Designing an antibody Fv against a Bradyrhizobium DUF6894 domain-containing protein

Target sequence (residues cited without a prefix): MPLYHFDIHHDGGVVIDDDGIDVVDVGAAETLALETLGQAILDDARNRRTGLTKIEVRDDEGRVVASACATVSLERLLLSED

Starting Fv (heavy chain H: and light chain L:, each numbered sequentially): VH: QVQLQESGPGLVKPSETLSLTCTVSGFYYLLMHIHWVRQAPGKGLEWLGVIDPQITTEYNTPFTSRLTISVDTSKNQFSLKLSSVTAADTAVYYCARLGTKGSDHWGQGTLVTVSS VL: EIVLTQSPDFQSVTPKEKVTITCRASQSVDDNLHWYQQKPDQSPKLLIKHASTLESGIPSRFSGSGSGTDFTLTINSLEAEDAATYYCQQHESLPVTFGQGTKLEIK

This is the structural model for those sequences.
């Protein structure tokens, strides 16, 4: 099974996936990146973190072969009386 | 950094089920293979089993009838259940990421004592 | 199941001496043989991965060699802090197995 690495990018930092995980093909790696992005966005929400989160998929030669990303934003809307 | 933490009751009665959880922080559990290893007091290390992100499990042969390893995706937690315990199951239990190219990560371990 | 047999089971050693621990596998594990150090009441700590690759943060006095079925962990110039139990572990095939351990004590 091919080995892929999933690096996690946030505003202000990156978590490098040194170990990687075996996946059947690049399509499966893309699906796993999307699923991981979902977990990351839930984590962001639980910690009230906004901004860009990106999962970059690298093959065993170090080439970036896919990228999944999302942006979380929160607006406070206040009503005022004048 | 990746951190693993075991938790569960320290005392279990004979014939009951031992139940532990492993909480992952610093990385996403979907990207990890989590192994369970135990060590009886004064004894060596014994591999129990592994679960991968696709919820596929493998168990060491002596435990196939008693052991269940699972993941709760809503809680970011891995679980171990060992049924019908005896004093022989008294051990420190570890959850671990056994790296293939990167580093290992081990929990601190939790002692489970099987006693009446 | 791949059985790993370590030698010796126990060794009392003088500081600054060279220590050699062996691990023999019942069938080939290629280079998927790893060495761990465990001190009392602590989790195992990876020292050497893939037979000979030193883990980051591990002192250079530790080295590993071998492939296939015969492997060696060497501690050049033993220090007092190296008193511990050492395990080999294979991950070539499931189940993952460990050697029975080698306990080193300081004379």
């Amino acid at each position: 099974m091919p080995l892929y690495h999933f690096d996690i990018h946030h505003d202000g930092g990156v978590v490098i996936d040194d170990d990687g995980i075996d996946v059947v093909d690049v399509g499966a790696a893309e699906t796993l990146a999307l699923e991981t992005l979902g977990q990351a966005i839930l984590d962001d929400a639980r910690n009230r973190r906004t901004g860009l989160t990106k999962i970059e998929v690298r093959d065993d030669e170090g080439r970036v072969v896919a990228s999944a990303c999302a942006t979380v934003s929160l607006e406070r809307l206040l009503l005022s009386e004048d | 950094q990746v951190q693993l933490q075991e938790s569960g009751p320290g005392l279990v009665k004979p014939s009951e089920t031992l139940s532990l959880t492993c909480t992952v922080s610093g990385f996403y559990y979907l990207l990890m293979h989590i192994h369970w290893v135990r060590q009886a007091p004064g004894k060596g290390l014994e591999w129990l089993g592994v679960i991968d992100p696709q919820i596929t499990t493998e168990y060491n042969t002596p435990f196939t009838s008693r052991l269940t390893i699972s993941v709760d995706t809503s809680k970011n937690q891995f679980s171990l259940k060992l049924s019908s315990v005896t004093a022989a199951d008294t051990a420190v239990y570890y959850c671990a990421r056994l790296g293939t190219k990167g580093s290992d990560h081990w929990g601190q371990g939790t002692l489970v004592t099987v006693s009446s | 199941e791949i059985v790993l047999t370590q030698s010796p089971d126990f060794q009392s050693v003088t500081p600054k001496e060279k220590v050699t621990i062996t691990c023999r596998a019942s069938q080939s594990v290629d280079d998927n043989l790893h060495w761990y150090q465990q001190k009392p009441d602590q989790s195992p700590k990876l020292l050497i991965k893939h037979a000979s690759t030193l883990e980051s943060g591990i002192p250079s006095r530790f080295s590993g060699s071998g492939s296939g079925t015969d492997f060696t962990l060497t501690i050049n110039s033993l220090e007092a802090e190296d008193a511990a139990t050492y395990y080999c572990q294979q991950h070539e095939s499931l189940p993952v197995t460990f050697g029975q351990g080698t306990k080193l004590e300081i004379k």

Every structure here, and every judgment that a change strengthens, weakens or maintains binding, is computed rather than measured.

1. What does H:Y28F + H:M32D + H:P53S do to the starting design, our first reference? It gives a far poorer predicted binder, with no reliably modelled complex. In the reference, H:Y28 in CDR-H1 lies against target I8, T36, Q39 and A40, H:M32 grazes I21, and H:P53 in CDR-H2 has no consistent contact. The missing hydroxyl, a charge near nonpolar I21 or a loop loosened by losing proline could each be responsible.

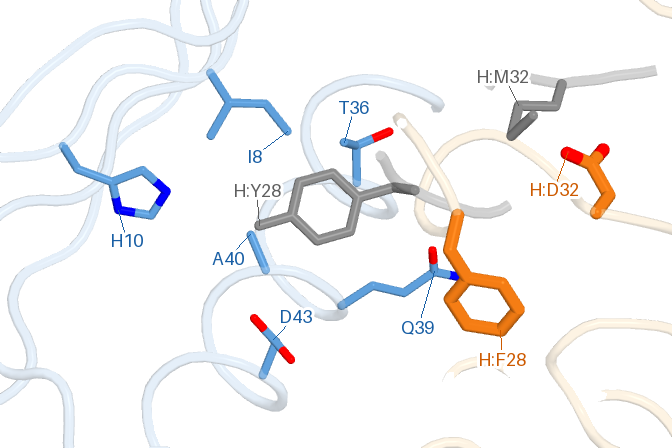
H:Y28F + H:M32D near target I8, T36, Q39 and A40, with old side chains gray, new ones orange and target residues blue. Each close-up shows one of several predicted models, with close polar atoms joined by dashes; the text counts only contacts that most of the models share.

2. How does H:Y28D + H:Y29V + H:G102F fare? This candidate is a much poorer predicted binder, and its placement is uncertain. Aspartate puts a short, charged group where the H:Y28 ring lay, and valine removes the H:Y29 ring from target Q39. In CDR-H3, phenylalanine may crowd the backbone hydrogen bond between H:G102 and target D19. These effects cannot be separated.

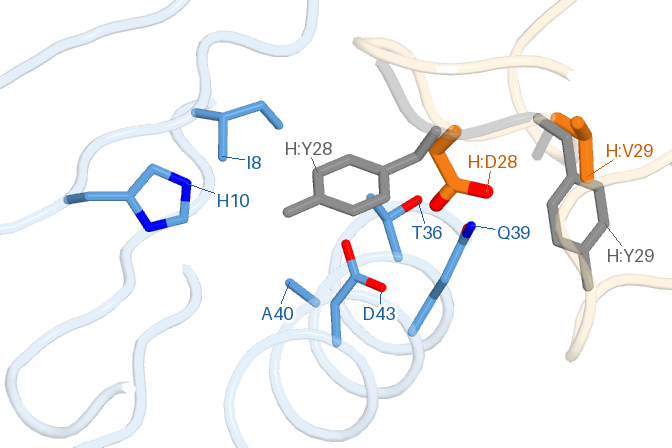
H:Y28D + H:Y29V overlaid on the reference pose, with target I8, T36, Q39 and A40.

3. What follows from H:Y28I + H:Y29E + H:L31H, all in CDR-H1? The result is a far poorer predicted binder that lacks a dependable pose. In the reference, H:L31 nestles against target F6, L32 and T36, a largely nonpolar patch that plausibly suits leucine more than polar histidine. Both tyrosine rings disappear too, so no single substitution can be blamed.

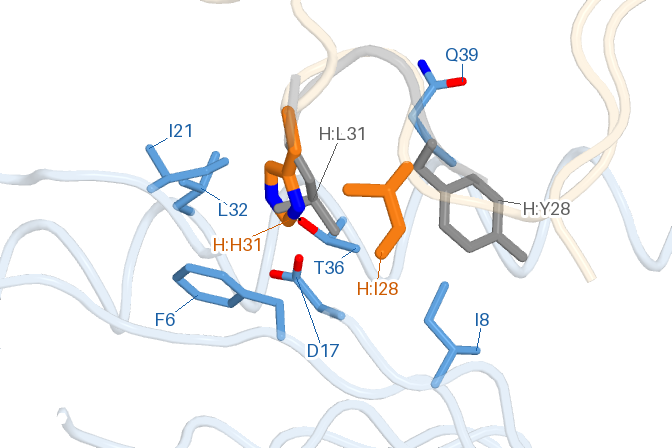
H:L31H + H:Y28I with target F6, I8, L32, T36 and Q39.

4. Does L:S93G in CDR-L3 make a difference? The candidate is about as good a predicted binder as the reference, and is not carried forward. Neither serine nor glycine keeps contact with the target, so the hydroxyl appears to have no interface role.

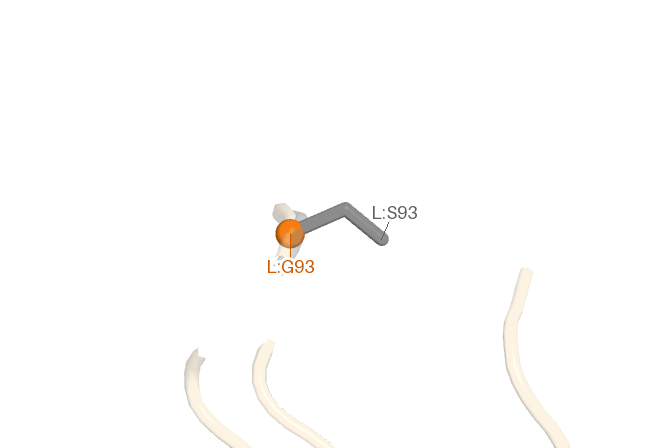
L:S93G with the reference overlaid on the new pose and no target residue close enough to draw.

5. What is the effect of H:L31Y + H:G99A + H:G102S? Together they make a much poorer predicted binder, for which no trustworthy complex emerges. Tyrosine brings bulk and a hydroxyl to the place where leucine met target F6, L32 and T36. The CDR-H3 glycines also gain side chains beside target D19, which H:G99 brushed and H:G102 hydrogen-bonded. Crowding at either site is possible.

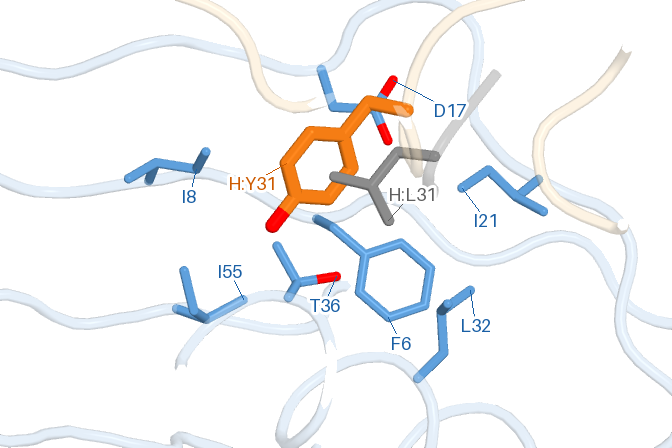
H:L31Y with target F6, I8, I21, L32 and T36.

6. What happens with H:L31F alone? It too is a far poorer predicted binder, and cannot be placed with confidence. Phenylalanine is as nonpolar as leucine, so hydrophobicity seems insufficient here. The surface formed by target F6, L32 and T36 probably fits a compact, branched side chain better than a wide, flat ring.

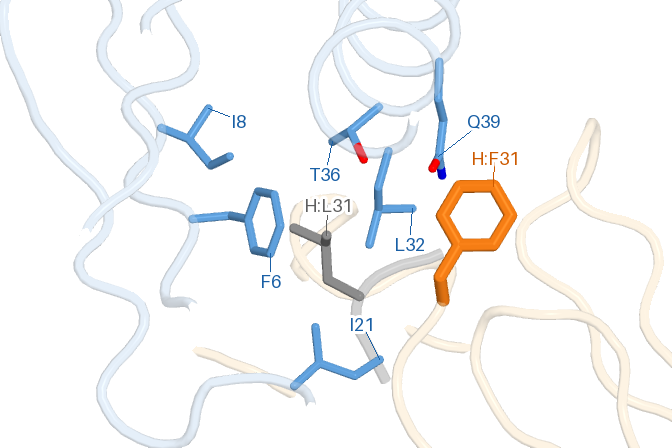
H:L31F overlaid on the reference pose, with target F6, I8, I21, L32 and T36.

7. How does H:Y29M compare? It yields a comparable predicted binder, and the reference stands. Tyrosine rests on target Q39, whereas methionine only skims it. Giving up that packing at little cost suggests that the ring at H:29 contributes little.

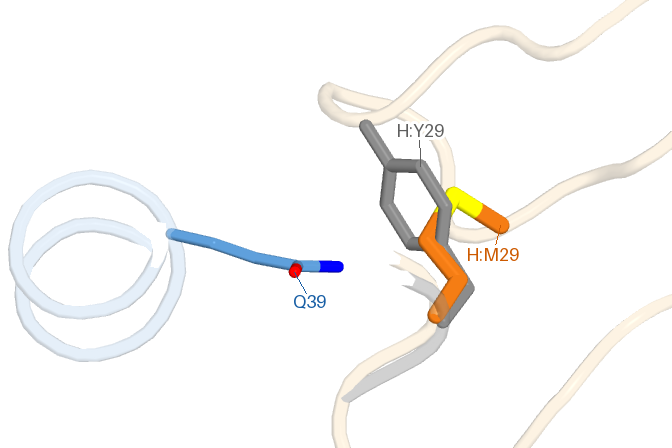
H:Y29M beside target Q39.

8. Where does H:F27M + H:Y28N + H:Y29H lead? To a far poorer predicted binder with no settled pose. In the reference, these consecutive CDR-H1 rings cover a broad surface: H:F27 meets target V15 and D17, H:Y28 spans I8, T36, Q39 and A40, and H:Y29 leans on Q39. Smaller or more polar replacements probably cover it less well. Every candidate altering H:Y28 has fared badly, though always with other substitutions alongside.

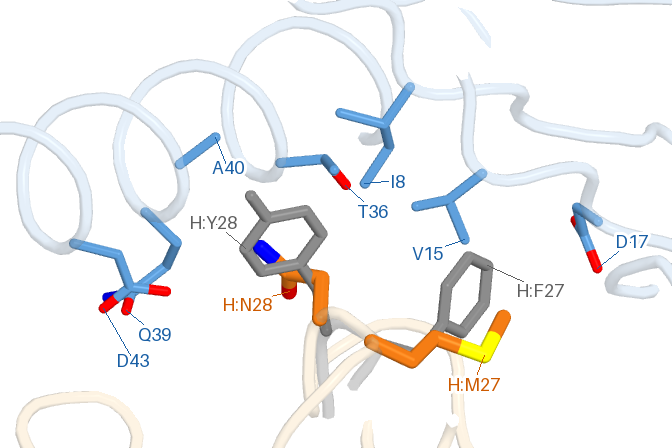
H:Y28N + H:F27M with target I8, V15, D17, T36 and Q39.

9. What comes of H:Y29V + H:H33Y in CDR-H1? This is a far better predicted binder and becomes the reference. H:Y33 retains histidine's packing against target I21 and adds a hydrogen bond to the backbone of D22, while H:V29 only grazes Q39. Elsewhere, framework H:T73 gains a backbone hydrogen bond to Q39 and H:R97 settles against D19, although H:K101 loses its backbone bond to D19. Tyrosine's longer reach is an appealing explanation, but neither substitution is tested alone.

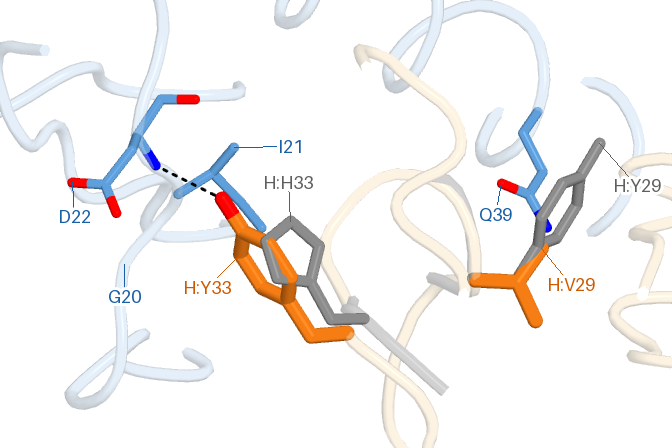
H:H33Y + H:Y29V with target G20, I21, D22 and Q39.

10. How does this reference respond to H:T100K + H:G102S + L:V29E? It becomes a better predicted binder, and all three substitutions are kept. In CDR-H3, H:T100 had no persistent contact in that reference, whereas lysine forms a salt bridge with target D22 and a backbone hydrogen bond to D19. H:G102 merely brushed D18 and D19, whereas serine bonds to D19 through both backbone and side chain. H:K101 recovers its backbone bond to D19, while H:R97 loses its packing and salt bridge there. Position L:29 in CDR-L1 engages the target with neither residue. Positive charge and hydrogen-bond donors plausibly suit this acidic loop, though the gain belongs to the set.

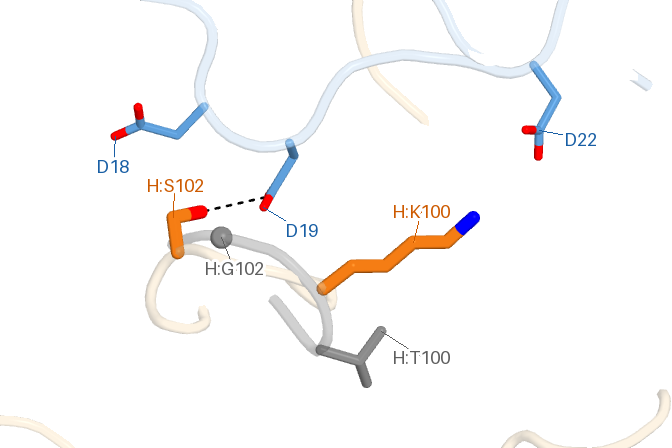
H:G102S + H:T100K with target D18, D19 and D22.

11. What about L:N32S in CDR-L1? As a predicted binder it is roughly level with the reference, which stays in place. Neither asparagine nor the smaller serine has a regular partner on the target, consistent with an interface made by the heavy chain.

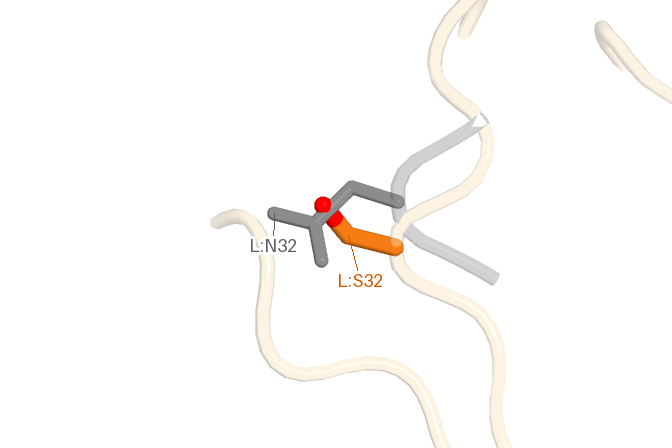
L:N32S, with no target residue near enough to show.

12. What does H:I55G in CDR-H2 bring? The candidate is a better predicted binder and takes over as the reference. The position has no lasting target contact before or after, so its own contacts do not explain the gain. However, nearby H:P53 now packs against target L32, and H:L30 gains a backbone hydrogen bond to Q39. Small, flexible glycine may let the loops settle closer.

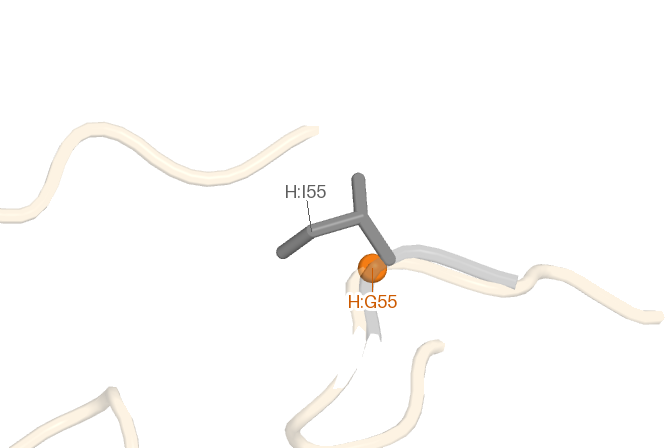
H:I55G, with no target residue within drawing distance.

13. How does H:K101H in CDR-H3 turn out? It is a poorer predicted binder, so lysine stays. Histidine preserves the backbone bond to target D19 and adds packing against L3 and D19. H:F27 and H:S102 gain packing against D17 and D18 respectively, and H:R97 forms a salt bridge with D17. Yet H:L30 loses its bond to Q39, H:L31 its contact with I21, and H:P53 its contact with L32. Those losses, perhaps with the reduced positive charge beside an acidic loop, seem to outweigh the additions.

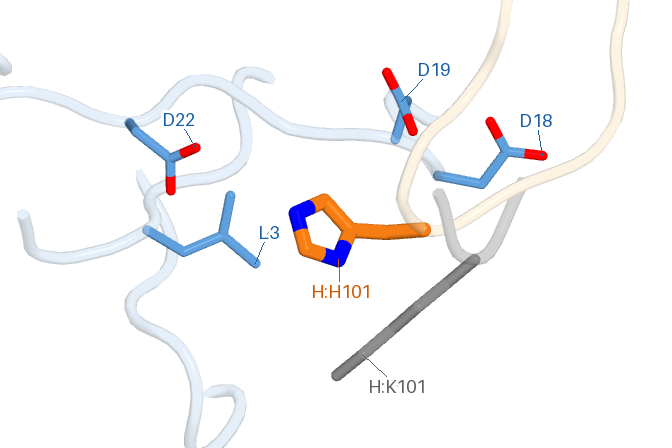
H:K101H with target L3, D18, D19 and D22, the reference overlaid on the new pose.

14. What does H:L31F do in the present reference? Once more it produces a far poorer predicted binder. Leucine here contacts target F6, I8, I21, L32 and T36, and phenylalanine holds steadily to none of them. H:F27 also loses its packing against I8, and a new salt bridge from H:R97 to D19 does not compensate. As in candidate 6, the ring probably does not fit.

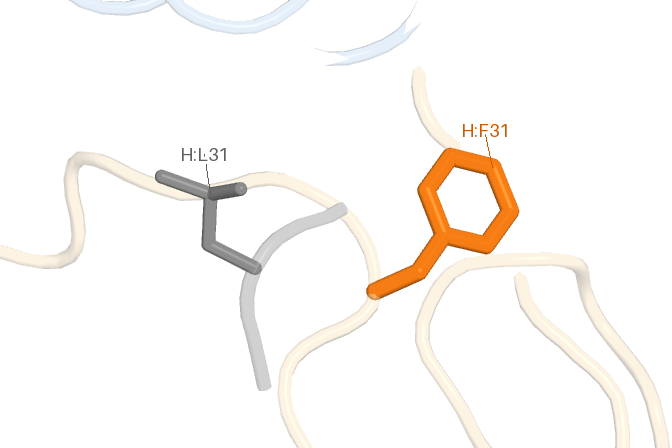
H:L31F, with the reference superimposed on the candidate's pose.

15. What results from H:V29D + H:L30D + H:G99H? A much poorer predicted binder results, without a credible pose, and the reference is retained. H:V29 only skimmed target Q39, but H:L30 lay against E35 and bonded to Q39 through its backbone. Aspartates here could repel E35, while histidine may crowd D19, which H:G99 lightly touched. The individual contributions remain unresolved.

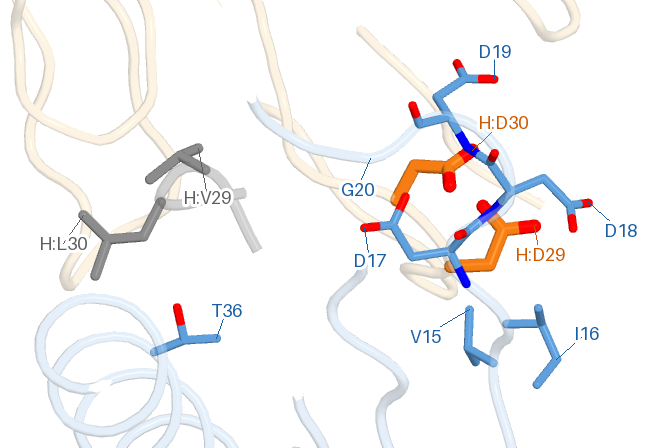
H:L30D + H:V29D overlaid on the reference pose, with target V15 through G20 and T36.

The best design overall is candidate 12, a far better predicted binder than the start, with a confidently modelled interface. It carries H:Y29V + H:H33Y + H:I55G + H:T100K + H:G102S + L:V29E.

Its sequence is: VH: QVQLQESGPGLVKPSETLSLTCTVSGFYVLLMYIHWVRQAPGKGLEWLGVIDPQGTTEYNTPFTSRLTISVDTSKNQFSLKLSSVTAADTAVYYCARLGKKSSDHWGQGTLVTVSS VL: EIVLTQSPDFQSVTPKEKVTITCRASQSEDDNLHWYQQKPDQSPKLLIKHASTLESGIPSRFSGSGSGTDFTLTINSLEAEDAATYYCQQHESLPVTFGQGTKLEIK

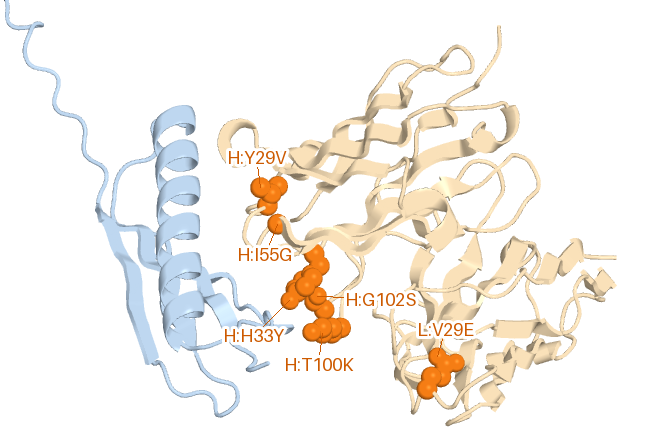
The whole final complex, with the target pale blue, the binder pale orange and side chains that differ from the start as orange spheres.

What does this target want from a binder? The predictions favor close nonpolar packing from CDR-H1: leucine at H:31 against target F6, I8, I21, L32 and T36, phenylalanine at H:27 against I8, and leucine at H:30 against E35. They favor tyrosines that both pack and hydrogen-bond, with H:Y28 covering I8 and the helix around Q39 while bonding to target H10, and H:Y33 engaging I21 and the D22 backbone. H:P53 adds packing against I21 and L32, apparently helped by glycine at H:55. Framework H:T73 and H:N76 hydrogen-bond to Q39, and H:S74 to R46.

At the acidic loop holding target D19 and D22, the predictions favor positive charge and hydrogen-bond donors, supplied by H:K100, H:K101 and H:S102. They argue against an aromatic ring at H:31 and histidine at H:101. Less certainly, because those substitutions came in groups, they also disfavor replacing H:Y28 or adding acidic residues to CDR-H1.